# Minibinder substitutions against RNA polymerase sigma-70

The target is RNA polymerase subunit sigma-70 from Planctomycetota.

Target sequence: MMDAAFDSLFEDRRVYQRTSTRRASMEKSLTEPEFARAVSAGLPKLIAIARRLSGNEDIAADAVQNALLKASKSWRQFRGQSHVDTWLTKIVIHAVRDGMASQRRRREHLPPPPDIQRDGHNRCESQSENLVAPERGPTQQVLDAEVRSVVAAAVRELPDRQREVFGLMVWQNMTAREVGQLLDITPQTVHANLHAARKRLRELLEPFVHDDRD

Starting binder sequence: DAEDRFEELVEEFFRTLMLMFIVAHVLKTSDLSPDDYRFAIRFYDKFARRARSLLEAMRALADAEDDDDDAEVVDELEDRLDAAEEYMDSSSDD

Predicted structure:
């Protein structure tokens, strides 16, 4: 930890700020160094979540940046009702969702690609068609690199909640209780969404498993 | 109105500088995978550019208002940004 370097950069900053924001008798708030340490320690996990849920490096980078900026504006209002890591992760998940929705809106103002006809700007449900990845013979080993790529592409086509539940449960190895806390749903609803996600992935992947005849 | 805008920019500058410093610290002290390292570099670069843009906006506002006190604040904040960039560029192996 380079607390001395941090202090040097930020000491006396109150001289430049005239806003009065004192709140009396509230629950203990994070200090600025505590916030900085939480972000520093959590950053690799936040990156991993954003990359897994979006499947897009630019969306992930923008989402994490936007989430950190948002958190930096609001950490004084954090009251410790949950762990700070959970709070940061929620902000990242929402930023990823917003980034993906925003990209969909931009594409709707352009002619749609010939392969996919969307209506309602939230239907990324590919039905068995050209999910990415080159196809090979059916005798693949479980979870080889080609299968993982096809699965990742299919997961990106899931509705938001199913994609989030699948990514958090399967790729981040979180429990249903943890995911429920992040998404503000019950563990029962988490399991229902995981089941739906797996069913839909089976449907999306079926052509790749059986479409290698001849 | 102009003074309120200047104060907002100063607050945003310090938030951006804090995030920039945090990312620089992670880059210098953490054992990151190559992919995580590339992401952290992107964050650092974006926050550094944002901090520079904020300084430019503050300078333009101070100049438009002919406010010498605010112009001096901008000079001091620029020194802090330079120090943060020097921290990032400083050699851990010097």
């Amino acid at each position: 930890m380079m607390d001395a370097a941090f202090d040097s950069l930020f000491e006396d900053r109150r001289v430049y700020q005239r806003t009065s924001t004192r709140r009396a008798s509230m629950e203990k708030s994070l200090t600025e160094p505590e916030f900085a340490r939480a972000v520093s320690a959590g950053l690799p996990k936040l990156i991993a979540i954003a990359r897994r849920l979006s499947g897009n490096e630019d969306i992930a980078a923008d989402a994490v940046q936007n989430a950190l900026l948002k958190a930096s504006k609001s950490w004084r209002q954090f009251r410790g009702q949950s762990h700070v890591d959970t709070w940061l992760t929620k902000i990242v998940i929402h930023a990823v969702r917003d980034g993906m929705a925003s990209q969909r809106r931009r594409r709707e103002h352009l002619p749609p690609p010939p392969d996919i006809q969307r209506d309602g700007h939230n239907r990324c449900e590919s039905q068995s068609e050209n999910l990415v990845a080159p196809e090979r013979g059916p005798t693949q080993q479980v979870l080889d690199a080609e299968v993982r790529s096809v699965v990742a592409a299919a997961v990106r086509e899931l509705p938001d909640r199913q994609r989030e539940v699948f990514g958090l449960m399967v790729w981040q190895n979180m429990t249903a209780r943890e995911v429920g806390q992040l998404l503000d749903i019950t563990p029962q609803t988490v399991h229902a969404n995981l089941h739906a996600a797996r069913k839909r992935l089976r449907e999306l992947l079926e052509p790749f498993v059986h479409d290698d005849r001849d | 109105d102009a003074e309120d805008r200047f104060e907002e920019l100063v607050e945003e500058f310090f938030r951006t500088l804090m995030l920039m410093f945090i990312v620089a610290h992670v880059l210098k002290t953490s054992d990151l995978s190559p992919d995580d390292y590339r992401f952290a570099i992107r964050f650092y670069d974006k926050f550094a550019r944002r901090a520079r843009s904020l300084l430019e906006a503050m300078r333009a506002l101070a100049d438009a208002e002919d406010d010498d006190d605010d112009a001096e604040v901008v000079d001091e904040l620029e020194d802090r940004l330079d120090a943060a960039e020097e921290y990032m560029d400083s050699s851990s192996d010097d």

All structures and binding changes here are computed, not measured.

## Binder helix 1, with a site on helix 3

Step 1 is I22V+Y87L. Binder Ile22 rests against target Ala36, Val39 and Ser40, and binder Tyr87 against target Ala5. The pair is annotated as affinity-reducing in the prediction. Val22 keeps the same partners, while Leu87 has no lasting hold on the target. The lost tyrosine contact may be the cost, though this step cannot separate the two.

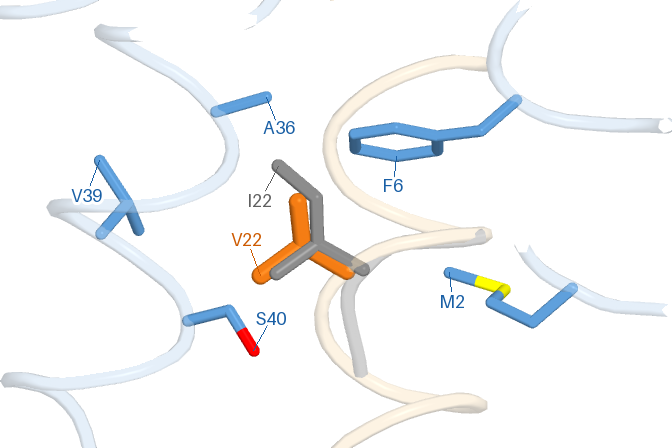
I22V beside target Ala36, Val39 and Ser40, with the old side chain gray, the new one orange and target residues blue. Only one of the repeated predictions is pictured each time, with dashes for its possible hydrogen bonds; the text goes by what most predictions agree on, which may be fewer bonds.

Step 2, L19Y, replaces a binder leucine lying on target Leu68 and Leu69. Once it is introduced, the binder is predicted to be neither tighter nor weaker. Tyr19 retains both leucines, reaches target Ser72 and hydrogen-bonds to the Leu68 backbone. The ring apparently fits, with no net benefit from its extra contacts.

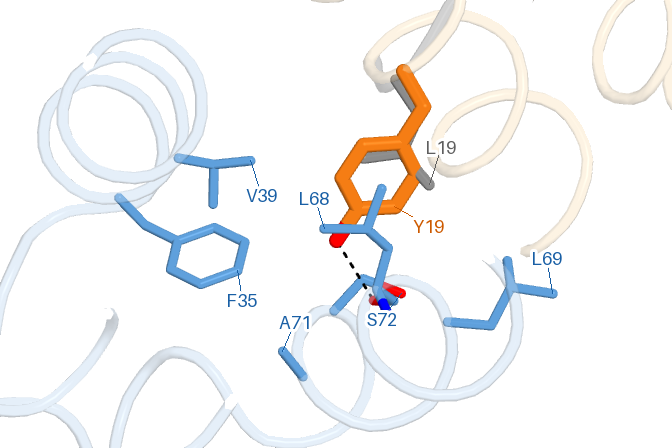
L19Y with target Leu68, Leu69 and Ser72.

Step 3 is E11T, at a binder glutamate that only grazes target Gln17. Its computed effect on binding is essentially null. Thr11 makes no persistent target contact, so the position probably contributes little with either side chain.

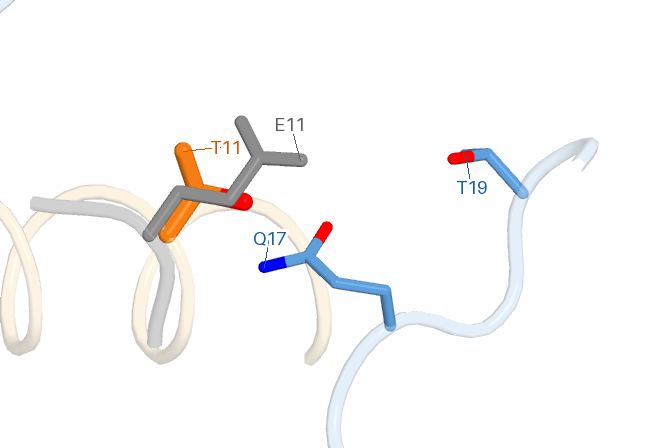
E11T with target Gln17 and Thr19.

Step 4, L19T, returns to the binder leucine on target Leu68 and Leu69. Following this substitution, predicted binding is reduced. Thr19 touches only Leu68. A short, polar side chain likely covers this hydrophobic patch too poorly.

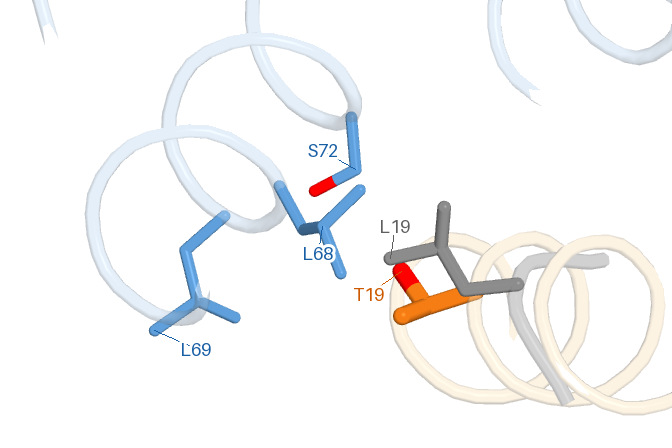
L19T with target Leu68, Leu69 and Ser72.

Step 5 tries L19I over the same two target leucines. The computed annotation is affinity-neutral. Ile19 reaches both, which suggests that threonine's drawback is its size or polarity rather than the branching it shares with isoleucine. The starting design remains the incumbent.

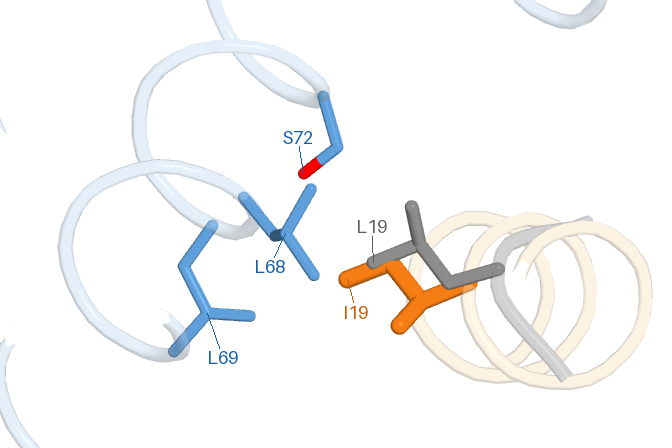
L19I with target Leu68, Leu69 and Ser72.

Step 6 is R15L+R80K. Binder Arg15 lies against target Ser72 and Lys73, while binder Arg80 hydrogen-bonds to the backbone of target Leu9 and Glu11. With both introduced, the binder is predicted to be weaker. Leu15 keeps the old partners. Lys80 retains the Leu9 bond and forms a salt bridge with target Asp12, but loses Glu11. Lysine may bridge backbone groups less well than arginine, or leucine may suit its polar surroundings poorly.

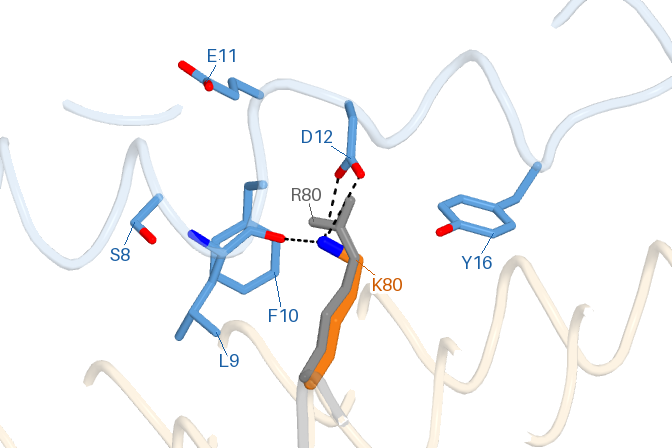
R80K with target Leu9, Glu11 and Asp12.

Step 7 is M18F+I22V. Binder Met18 sits among target Phe6, Phe10, Glu32 and Phe35, and Ile22 meets target Ala36, Val39 and Ser40. The predicted effect on binding is unfavorable. Phe18 keeps Phe10 and Phe35 and picks up Ala36, but loses Phe6 and Glu32; Val22 trades Ala36 for Phe6. A rigid ring may fit this aromatic cluster less comfortably than flexible methionine, although the valine could share the cost.

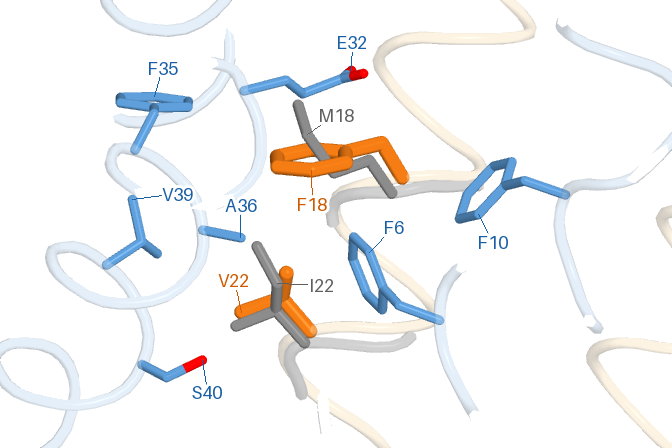
M18F+I22V with target Phe6, Phe10, Phe35, Ala36 and Val39.

Step 8 is F21V+R80I. Binder Phe21 covers target Ala5, Phe6 and Leu9, and Arg80 bonds to the target backbone at Leu9 and Glu11. Following these substitutions, modelled binding is reduced. Val21 touches only Leu9, and Ile80, whose side chain cannot hydrogen-bond, simply leans on target Asp12. Both losing pairs that replace Arg80 give up backbone bonding, a plausible but unisolated cause.

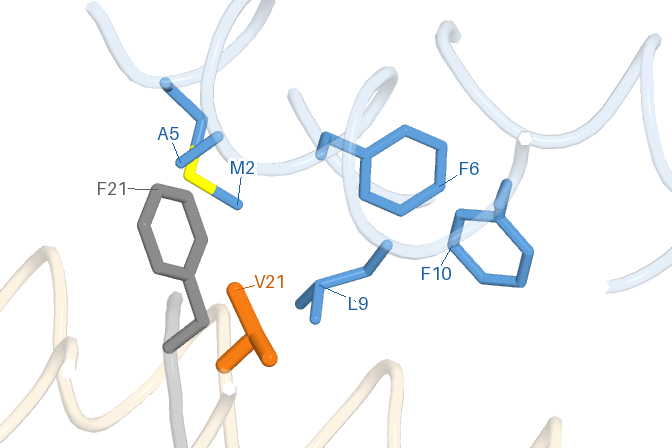
F21V with target Ala5, Phe6 and Leu9.

## Binder helix 2

Step 9 is R42Q+F47L. Binder Arg42 forms a salt bridge with target Asp58, and binder Phe47 lies across target Gln65, Leu68 and Leu69. The prediction marks the pair as affinity-reducing. Gln42 merely brushes target Glu57, and Leu47 no longer holds any steady contact. Losing the charge pair, the aromatic packing or both could account for the result.

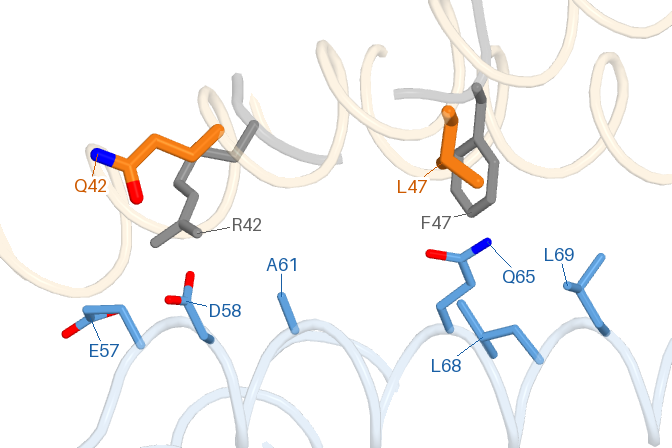
R42Q+F47L with target Glu57, Asp58, Gln65, Leu68 and Leu69.

## Binder helix 1 and the adjoining loop, with a site on helix 3

Step 10 is R15N, at the binder arginine beside target Ser72 and Lys73. Once it is introduced, the binder is predicted to be tighter, and this design becomes the incumbent. Asn15 touches only Ser72, while binder Arg42 and Phe43 gain contacts with target Ala61 and Gln65, respectively. Removing a positive charge near target Lys73 and Arg76 may relieve repulsion. Leucine also removed that charge in step 6, but any benefit could have been masked by R80K or by leucine's hydrophobicity.

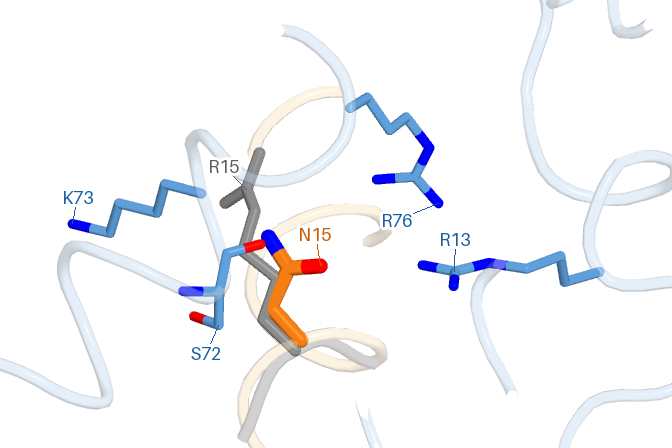
R15N with target Ser72, Lys73 and Arg76.

Step 11 applies I22V alone to the new incumbent, where Ile22 still meets target Ala36, Val39 and Ser40. The computed effect is about null, and Ile22 stays. Valine keeps all these partners, so the extra carbon seems dispensable. This points toward Y87L and M18F as the liabilities in steps 1 and 7, with the caveat that the background now differs.

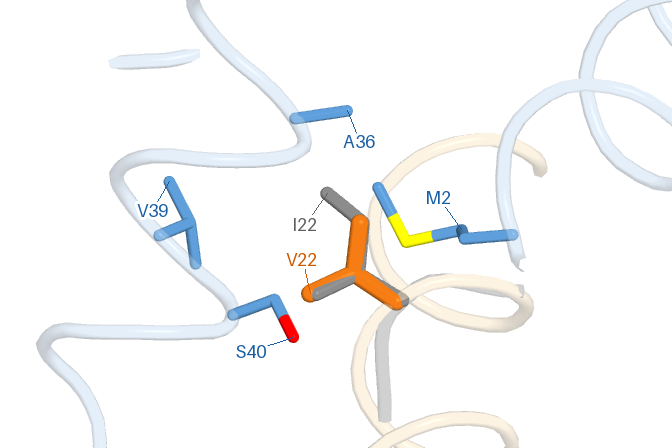
I22V with target Ala36, Val39 and Ser40.

Step 12 is F21N+S30Q. In the incumbent, binder Phe21 contacts target Met2, Ala5, Phe6 and Leu9, while Ser30 in the binder's loop has no stable partner. Following the pair, predicted binding is enhanced, and both substitutions pass into the incumbent. Asn21 touches target Phe10 instead, and Gln30 hydrogen-bonds to the backbone of target Ser40. Glutamine's longer reach may help anchor the loop, but neither substitution is tested alone. The contacts do not explain why so much aromatic packing can be spared.

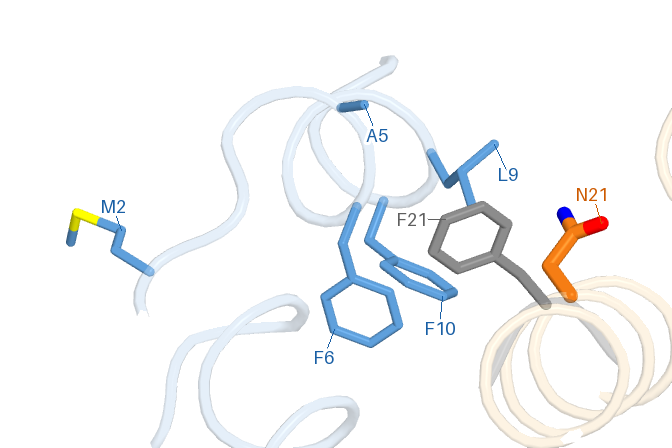
F21N with target Met2, Ala5, Phe6, Leu9 and Phe10.

Step 13 is H25Y+A83E. Binder His25 hydrogen-bonds to target Asp3 and rests on target Phe6; binder Ala83 has no regular target contact. The annotation is affinity-neutral by computation, so neither is kept. Tyr25 holds Phe6 and adds target Leu9 but drops the hydrogen bond, perhaps an even exchange. Glu83 finds no partner either.

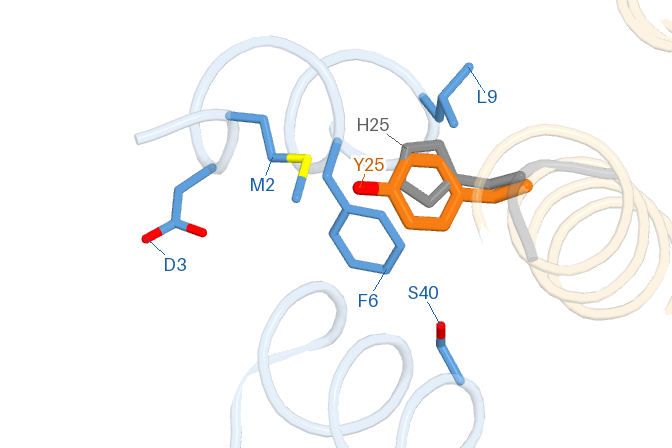
H25Y with target Asp3, Phe6 and Leu9.

Step 14 is F14W+L32F. Binder Phe14 has no steady target contact in the incumbent, and binder Leu32 only skims target Pro44. Once both are introduced, the binder is predicted to be much weaker. Trp14 now meets target Arg13 and Phe32 settles on Pro44, but binder Arg42 loses target Ala61 and its salt bridge to Asp62. The added bulk may shift how the binder sits, although the contacts alone hardly explain so large a drop.

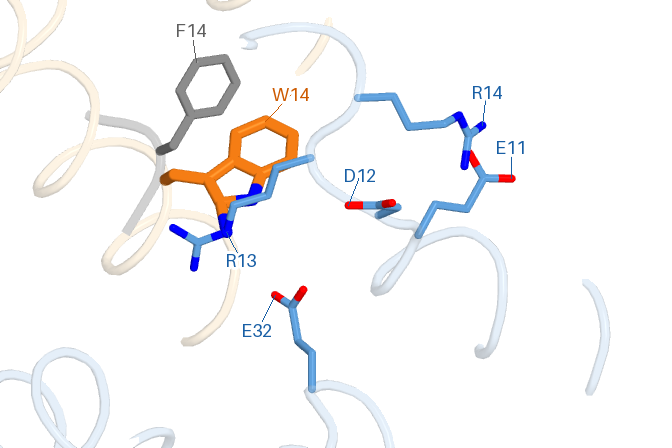
F14W with target Asp12, Arg13 and Arg14.

Step 15 is H25Y alone, replacing the binder histidine that engages target Asp3 and Phe6. Its predicted effect on binding is roughly null, and the incumbent stands. Tyr25 again exchanges the Asp3 bond for packing on target Leu9. Together with step 13, this suggests that A83E has little effect too.

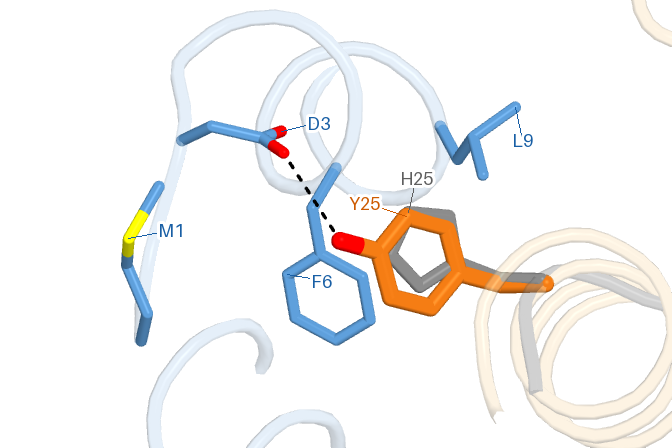
H25Y with target Asp3, Phe6 and Leu9.

## What the target favors

The best design overall carries R15N+F21N+S30Q. It is predicted to bind far better than the start, and its interface is modelled with confidence.

Final binder sequence: DAEDRFEELVEEFFNTLMLMNIVAHVLKTQDLSPDDYRFAIRFYDKFARRARSLLEAMRALADAEDDDDDAEVVDELEDRLDAAEEYMDSSSDD

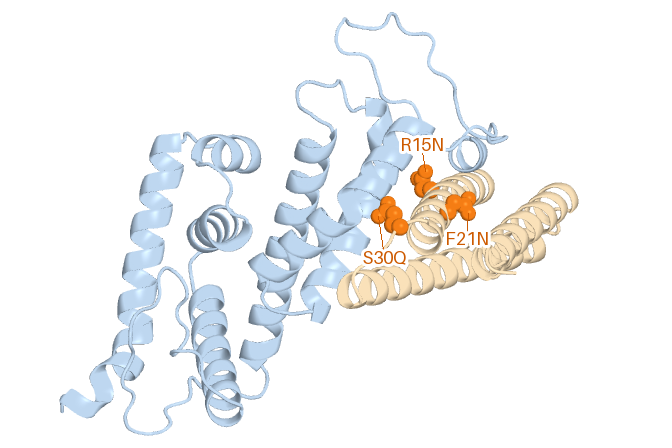
The final complex, with the target pale blue, the binder pale orange and side chains that differ from the start as orange spheres.

The predictions favor a hydrophobic center on binder helices 1 and 2. Binder Met18 meets target Phe10 and Phe35, and position 22 accepts isoleucine or valine against target Ala36, Val39 and Ser40. Position 19 needs enough nonpolar surface to span target Leu68 and Leu69, which leucine, isoleucine and tyrosine all supply. Binder Phe47 shares that patch. Binder Phe39 and Phe43 cover target Ile47 and Ala61, though neither was varied.

Around this center, the predictions favor polar side chains: binder Asn15 beside target Ser72, and Asn21 together with Gln30, which reaches the target's Ser40 backbone. Binder Arg42 pairs with acidic target Asp58 and Asp62, and position 25 takes histidine or tyrosine over target Phe6.

Predicted binding argues against threonine at binder position 19, and against arginine at 15 when asparagine is an option. It also disfavors enlarging 14 and 32 together, and combining R42Q with F47L. Phenylalanine at 18, leucine at 87 and replacements for Arg80 are suspect only from paired substitutions, and Arg80 no longer makes a steady target contact in the final model.